Q: The target is an OmpA-like domain-containing protein from Gammaproteobacteria.

Target sequence: MGEYVLTPDADHQLDEIASTLVDEINNGAKSIIISGHTDIQSFVGVPPAESNQRNWELSQKRATSVAKALSKRGIPITRMITTGYGYSQPVAYGHSEVAWAKNRRVEIEVE

Starting antibody Fv, with VH and VL each numbered sequentially: VH: EVQLVESGGGLMRPGGSLKLSCAASGFRVGVREMSWVRQTPEKRLEWVAYIGVFPNNKYYADTEKGRFTISRDNAKNTLYLQLSSLKIEDTAMYYCVRRKTKTRGMYYWGQGTSVTVSS VL: DIKMTQSPSSMYASLGERVTFTCKASQDVNNYLSWFQQRPGKSPKTLIYRASNLVDGVPSRFSGSGSGQDYSLTISSLEYEDMGVYFCLQSQYGPPTFGGGTKLELK

A: All structures and binding effects here are computed, not measured.

Q: With glycine in place of VH Asn56, is predicted binding tighter, looser or the same?

A: Much looser. This CDR-H2 asparagine hydrogen-bonds to target Asp9 and, through its backbone, to Gln13, which it also rests against. With glycine, no reliable pose emerges. Those contacts may matter, or glycine may make the loop too flexible.

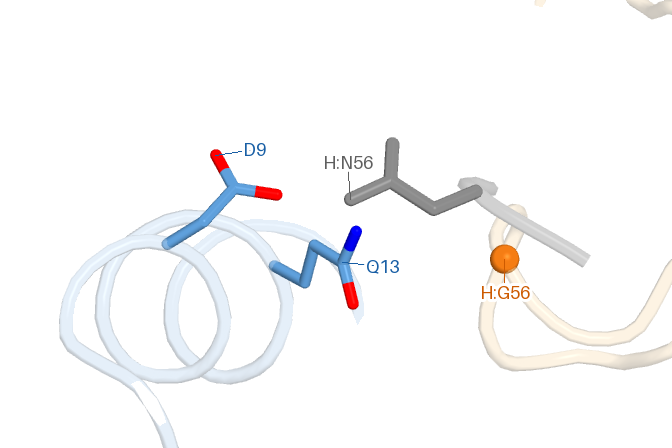
Glycine in place of VH Asn56 near target Asp9 and Gln13, with the old side chain gray, the new residue orange and the target blue. Dashes in these pictures mark polar contacts in a single prediction; a bond that most other predictions lack is treated as absent in the text.

Q: True or false: phenylalanine in place of VH Val31, plus isoleucine in place of VL Gly94, is predicted to outperform the best design so far.

A: False, it falls far behind. Val31 in CDR-H1 nestles against target Thr20, Leu21, Glu24 and Val110, while Gly94 in CDR-L3 makes a backbone hydrogen bond with target Val91. The variant has no dependable pose. Either larger side chain could crowd its site.

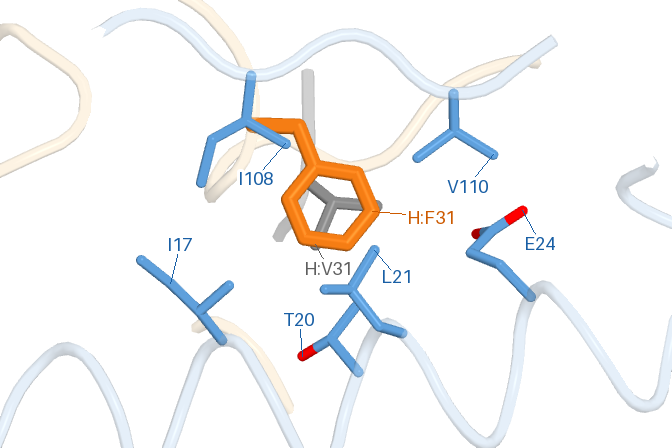
Phenylalanine in place of VH Val31, near target Thr20, Leu21, Glu24 and Val110.

Q: Consider tyrosine in place of VH Arg104. Does it raise, lower or preserve predicted binding?

A: It roughly preserves it. This CDR-H3 arginine hydrogen-bonds to target Gln89 but lies near the similarly charged target Arg105. Tyrosine makes no lasting contact, so losing the bond and relieving the repulsion may cancel out.

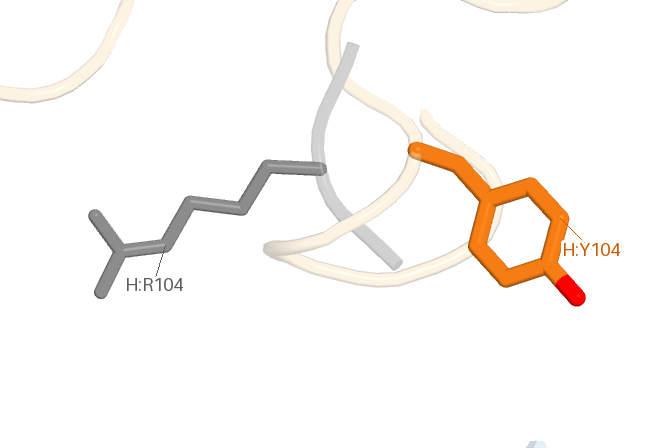
Tyrosine in place of VH Arg104, with the old binder overlaid on the new pose and no target residue near enough to draw.

Q: Is proline in place of VH Phe27 neutral for predicted binding?

A: No, it is highly detrimental. Phe27 only grazes target Glu24, yet proline leaves the complex without a convincing pose. So light a contact cannot explain this; the ring probably supports the shape of CDR-H1, which proline could distort.

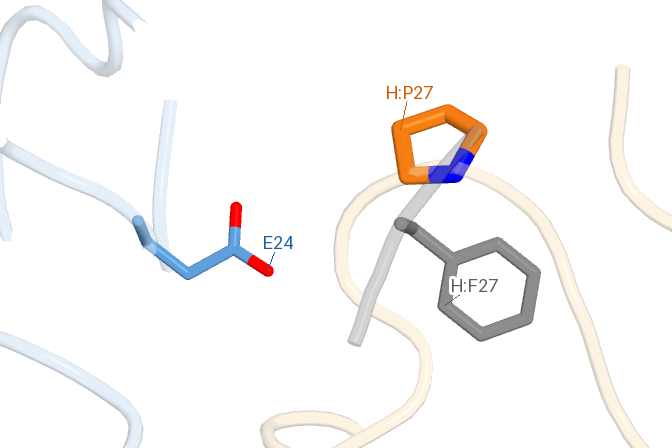
Proline in place of VH Phe27, near target Glu24.

Q: What is the predicted verdict on serine in place of VL Tyr93?

A: Looser binding. The CDR-L3 tyrosine lies along a target loop, from Pro90 to the target's own Tyr93. Serine still touches both ends and hydrogen-bonds to that tyrosine, but loses Val91 and Ala92. The salt bridge from VH Lys102 to target Glu111 also goes. A small polar group seems a poor substitute for a broad ring here.

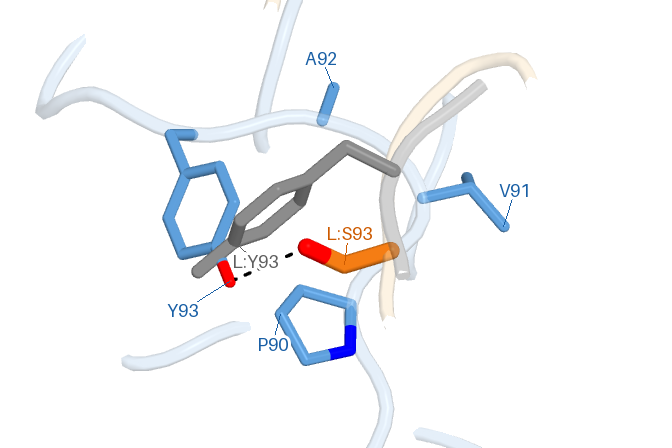
Serine in place of VL Tyr93, near target Pro90, Val91, Ala92 and Tyr93.

Q: Would proline in place of VH Arg104 be expected to beat the best design so far?

A: No, they roughly tie. Proline gives up both the bond to target Gln89 and the repulsion from Arg105, and just brushes Ala92. The pose shifts, and VH Asn74 gains a hydrogen bond to target Glu16. With tyrosine also tolerated, this position appears permissive.

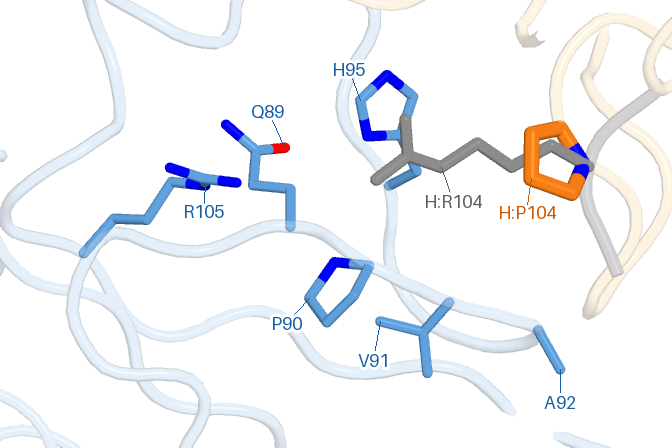
Proline in place of VH Arg104, near target Gln89, Ala92 and Arg105.

Q: What does valine in place of VH Tyr59 do to predicted binding?

A: It lowers it. The CDR-H2 tyrosine leans on target Lys102. Valine keeps that contact and adds target Val91, with further gains elsewhere, so the contacts do not explain the decline.

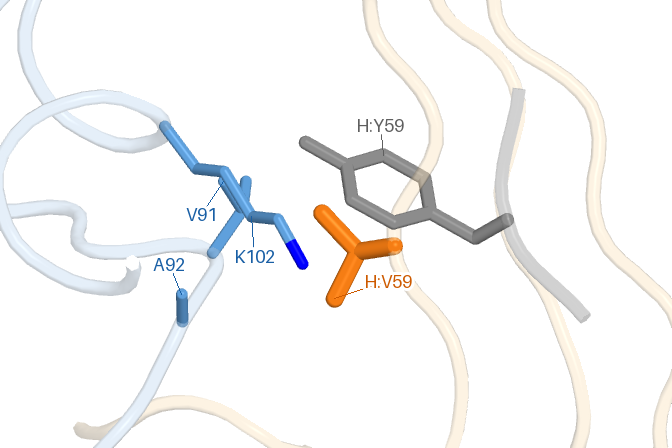
Valine in place of VH Tyr59, near target Val91, Ala92 and Lys102.

Q: Are asparagine in place of VH Val31 and arginine in place of VH Asn56 together neutral in the predictions?

A: No, they are very damaging, and no trustworthy pose remains. Asparagine brings a polar amide to valine's partly hydrophobic site by target Leu21 and Val110. Arginine puts a long, charged side chain where Asn56 bonded to target Asp9 and Gln13. Either could be responsible.

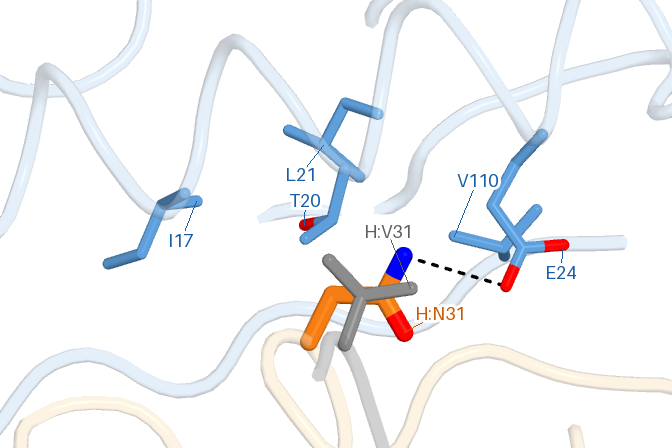
Asparagine in place of VH Val31, near target Thr20, Leu21, Glu24 and Val110.

Q: Take threonine in place of VH Asn56 with proline in place of VH Lys100. Tighter, looser or the same?

A: Tighter, by prediction, and both mutations enter the best design so far. Threonine drops the bonds to target Asp9 and Gln13, only skimming the latter. Lys100 in CDR-H3 had no steady contact, and proline lightly touches target Glu109.

The pose shifts: VH Asn57 bonds to the backbone of target Val106 and VH Tyr59 meets target Val91, while salt bridges to target Glu109 and Glu111 disappear. Proline may stiffen its loop helpfully, but neither mutation is isolated. Asn56's bonds look dispensable here, making flexibility the likelier problem with glycine.

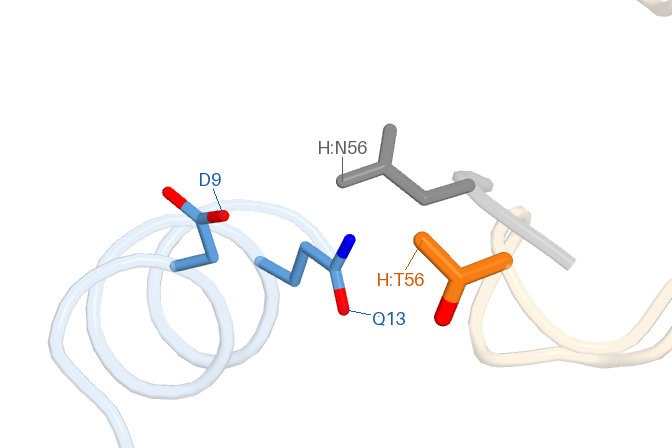
Threonine in place of VH Asn56, near target Asp9 and Gln13.

Q: True or false: asparagine in place of VL Gln92 is predicted to outperform the best design so far.

A: True, and it is carried forward. Glutamine in CDR-L3 hydrogen-bonds to the backbone of target Ser88. Asparagine keeps that bond and adds one to Gln89, so the shorter side chain apparently positions its amide better against this loop.

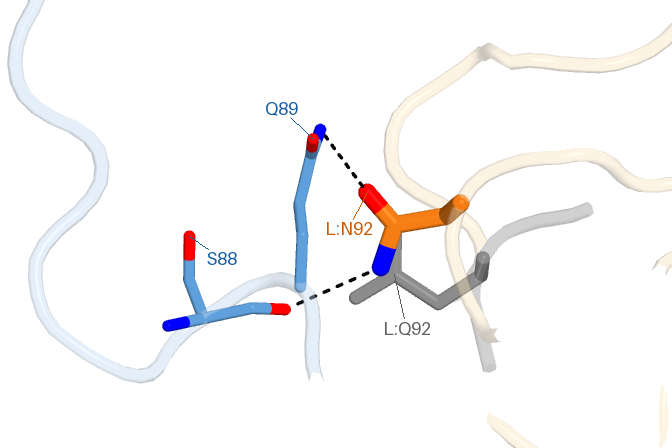
Asparagine in place of VL Gln92, near target Ser88 and Gln89.

Q: Consider valine in place of VH Phe54. Does predicted binding rise, fall or hold?

A: It falls. The CDR-H2 ring sits between a target helix, at Gln13, Leu14 and Ile17, and a strand, at Val106 and Ile108. Valine reaches only Ile108, and VH Arg32 loses its salt bridge to target Glu24. Valine is hydrophobic too, but seems too small to fill this groove.

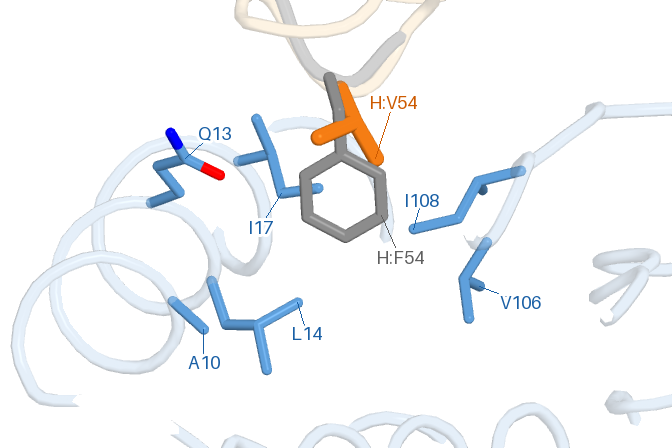
Valine in place of VH Phe54, near target Gln13, Leu14, Ile17, Val106 and Ile108.

Q: Is tryptophan in place of VH Asn57 predicted to be neutral?

A: No, it is strongly detrimental. The CDR-H2 asparagine hydrogen-bonds to the backbone of target Val106. Tryptophan instead lies against target Lys102 and Arg105, and VH Phe54 loses touch with Val106. The bulky ring probably disturbs the loop's fit against the strand.

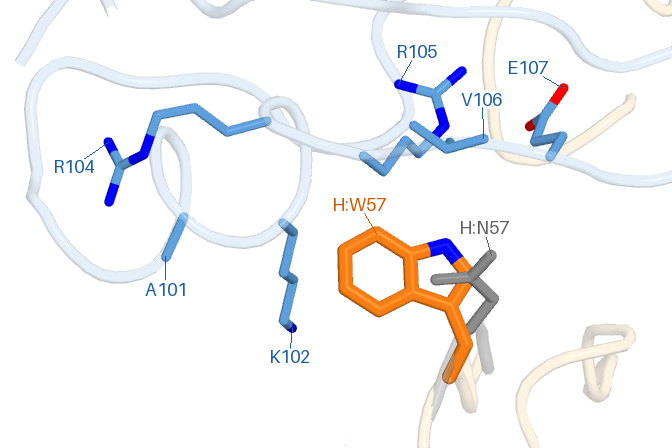
Tryptophan in place of VH Asn57, near target Lys102, Arg105 and Val106.

Q: What is the verdict on glutamine in place of VH Gly30?

A: Tighter predicted binding, and it joins the best design so far. Glycine in CDR-H1 makes no stable contact. Glutamine reaches the target helix, resting on Ile17 and Thr20 and hydrogen-bonding to Thr20 and the backbone of Glu16. Its length and polar tip seem to suit this previously unused surface.

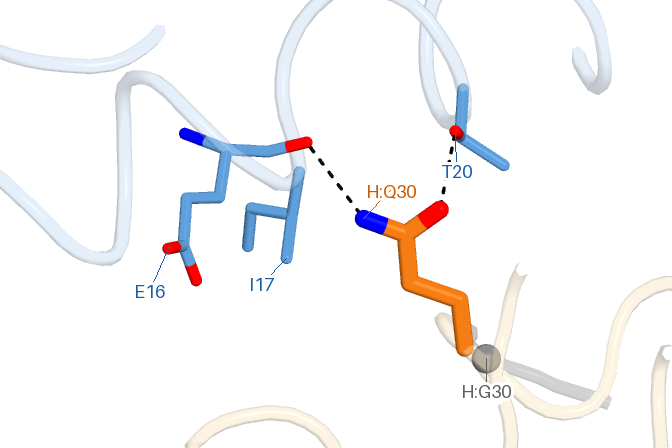
Glutamine in place of VH Gly30, near target Glu16, Ile17 and Thr20.

Q: True or false: tryptophan in place of VL Tyr32 should outperform the best design so far.

A: False, they are predicted to be about level, so tyrosine stays. Both rings only brush target Tyr85 and Gln89 from CDR-L1. Extra size apparently adds little at this edge of the interface.

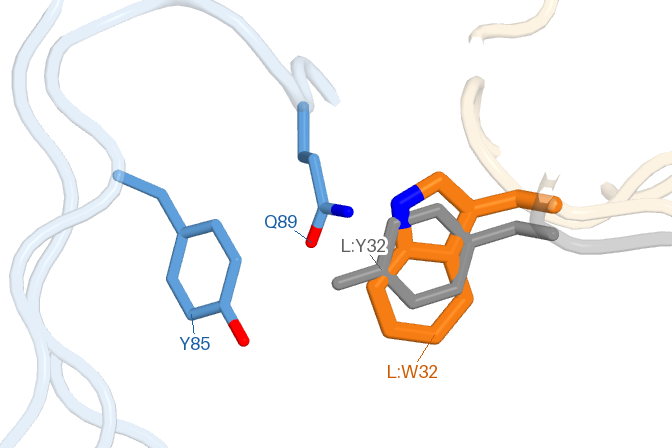
Tryptophan in place of VL Tyr32, near target Tyr85 and Gln89.

Q: Consider asparagine in place of VH Thr56, together with tryptophan in place of VL Tyr32. How does predicted binding respond?

A: It stays about the same, and neither is kept. Asparagine recovers its bonds to target Asp9 and Gln13, while tryptophan just grazes target Gln89. Since tryptophan alone is neutral, the restored bonds seem to add little. That hints, without proving, that VH Pro100 drove the earlier gain.

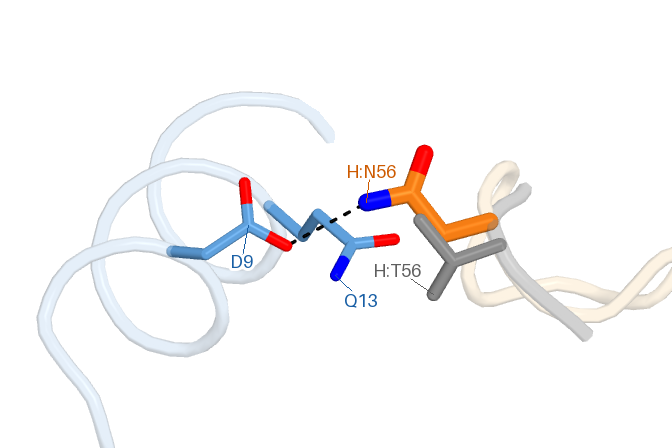
Asparagine in place of VH Thr56, near target Asp9 and Gln13.

Q: Is asparagine in place of both VH Tyr59 and VH Thr101 a neutral change?

A: No, it is predicted to be detrimental. At position 59, packing on target Val91 gives way to hydrogen bonds with its backbone and with target Lys102. At 101 in CDR-H3, asparagine still meets target Ile33 and Glu109 but loses threonine's packing and hydrogen bond with Glu111. VH Thr103 loses its bond to Glu111 too. Either mutation could account for the drop.

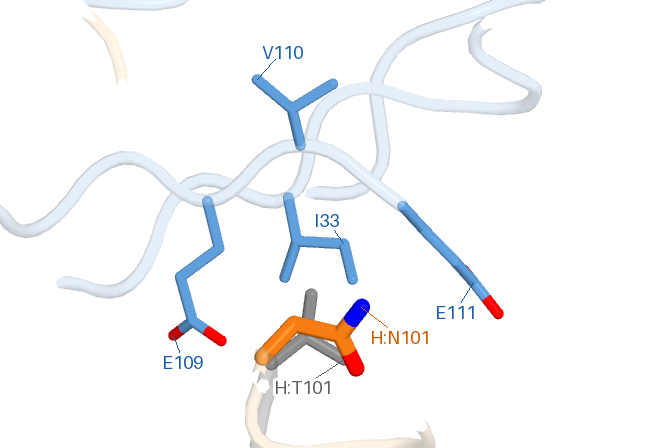
Asparagine in place of VH Thr101, near target Ile33, Glu109 and Glu111.

Q: With asparagine in place of VH Arg32 and valine in place of VL Gly94, is predicted binding tighter, looser or the same?

A: Much looser. Arg32 in CDR-H1 forms a salt bridge with target Glu24 and rests on Val110; the shorter, uncharged asparagine holds neither. Valine gains packing on target Val91 and keeps the backbone bond to target Tyr93, but loses glycine's backbone bond with Pro90. Both losses could hurt, and their shares are unknown.

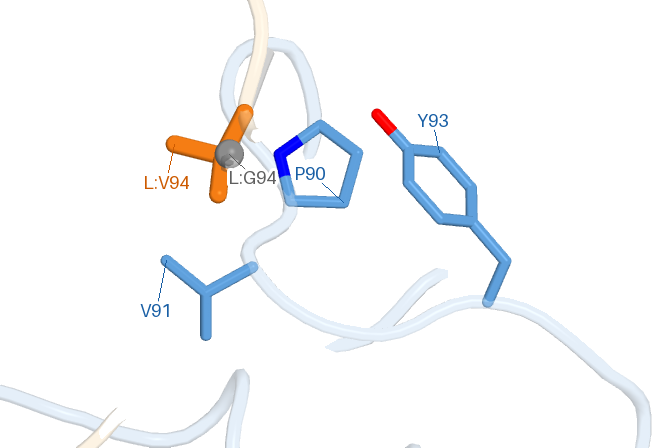
Valine in place of VL Gly94, near target Pro90, Val91 and Tyr93.

Q: Which design is best overall?

A: The one with VH Gln30, Thr56 and Pro100 and VL Asn92. It is predicted to bind far better than the start, with a confidently modelled interface.

Its sequence: VH: EVQLVESGGGLMRPGGSLKLSCAASGFRVQVREMSWVRQTPEKRLEWVAYIGVFPTNKYYADTEKGRFTISRDNAKNTLYLQLSSLKIEDTAMYYCVRRPTKTRGMYYWGQGTSVTVSS VL: DIKMTQSPSSMYASLGERVTFTCKASQDVNNYLSWFQQRPGKSPKTLIYRASNLVDGVPSRFSGSGSGQDYSLTISSLEYEDMGVYFCLQSNYGPPTFGGGTKLELK

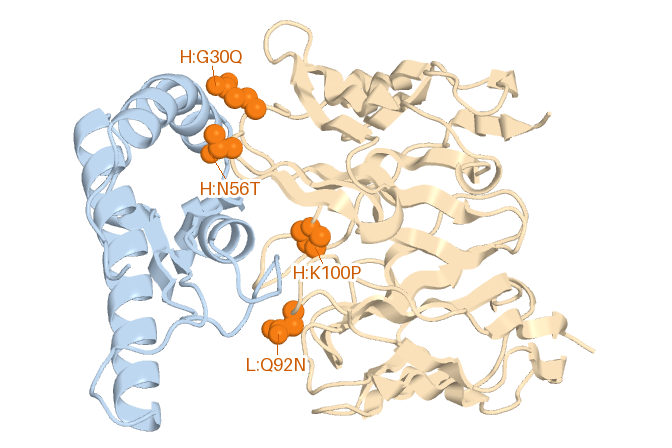
The whole final complex, with the target pale blue, the binder pale orange and side chains that differ from the start as orange spheres.

Q: What does this target want from a binder?

A: The predictions favor a large hydrophobic ring at VH 54, between the target's helix and strand, and a small amide at VH 57 to bond with the backbone of target Val106. Along the helix, they favor glutamine at VH 30, reaching target Glu16 and Thr20. At the target's Ser88 to Tyr93 loop, they favor asparagine at VL 92 and tyrosine at VL 93. VH Phe27 and Tyr59 are worth keeping, though their contacts do not show why.

Evidence from paired mutations is less certain, but supports compact VH Val31 by target Leu21, positive VH Arg32 opposite target Glu24, VH Pro100, VH Thr101 against target Glu111, and VL Gly94 for close backbone contact. VH 104 and VL 32 tolerate the changes tried.

The predictions argue against shrinking VH Phe54 or VL Tyr93, adding bulk at VH 57, and placing proline at VH 27 or glycine at VH 56.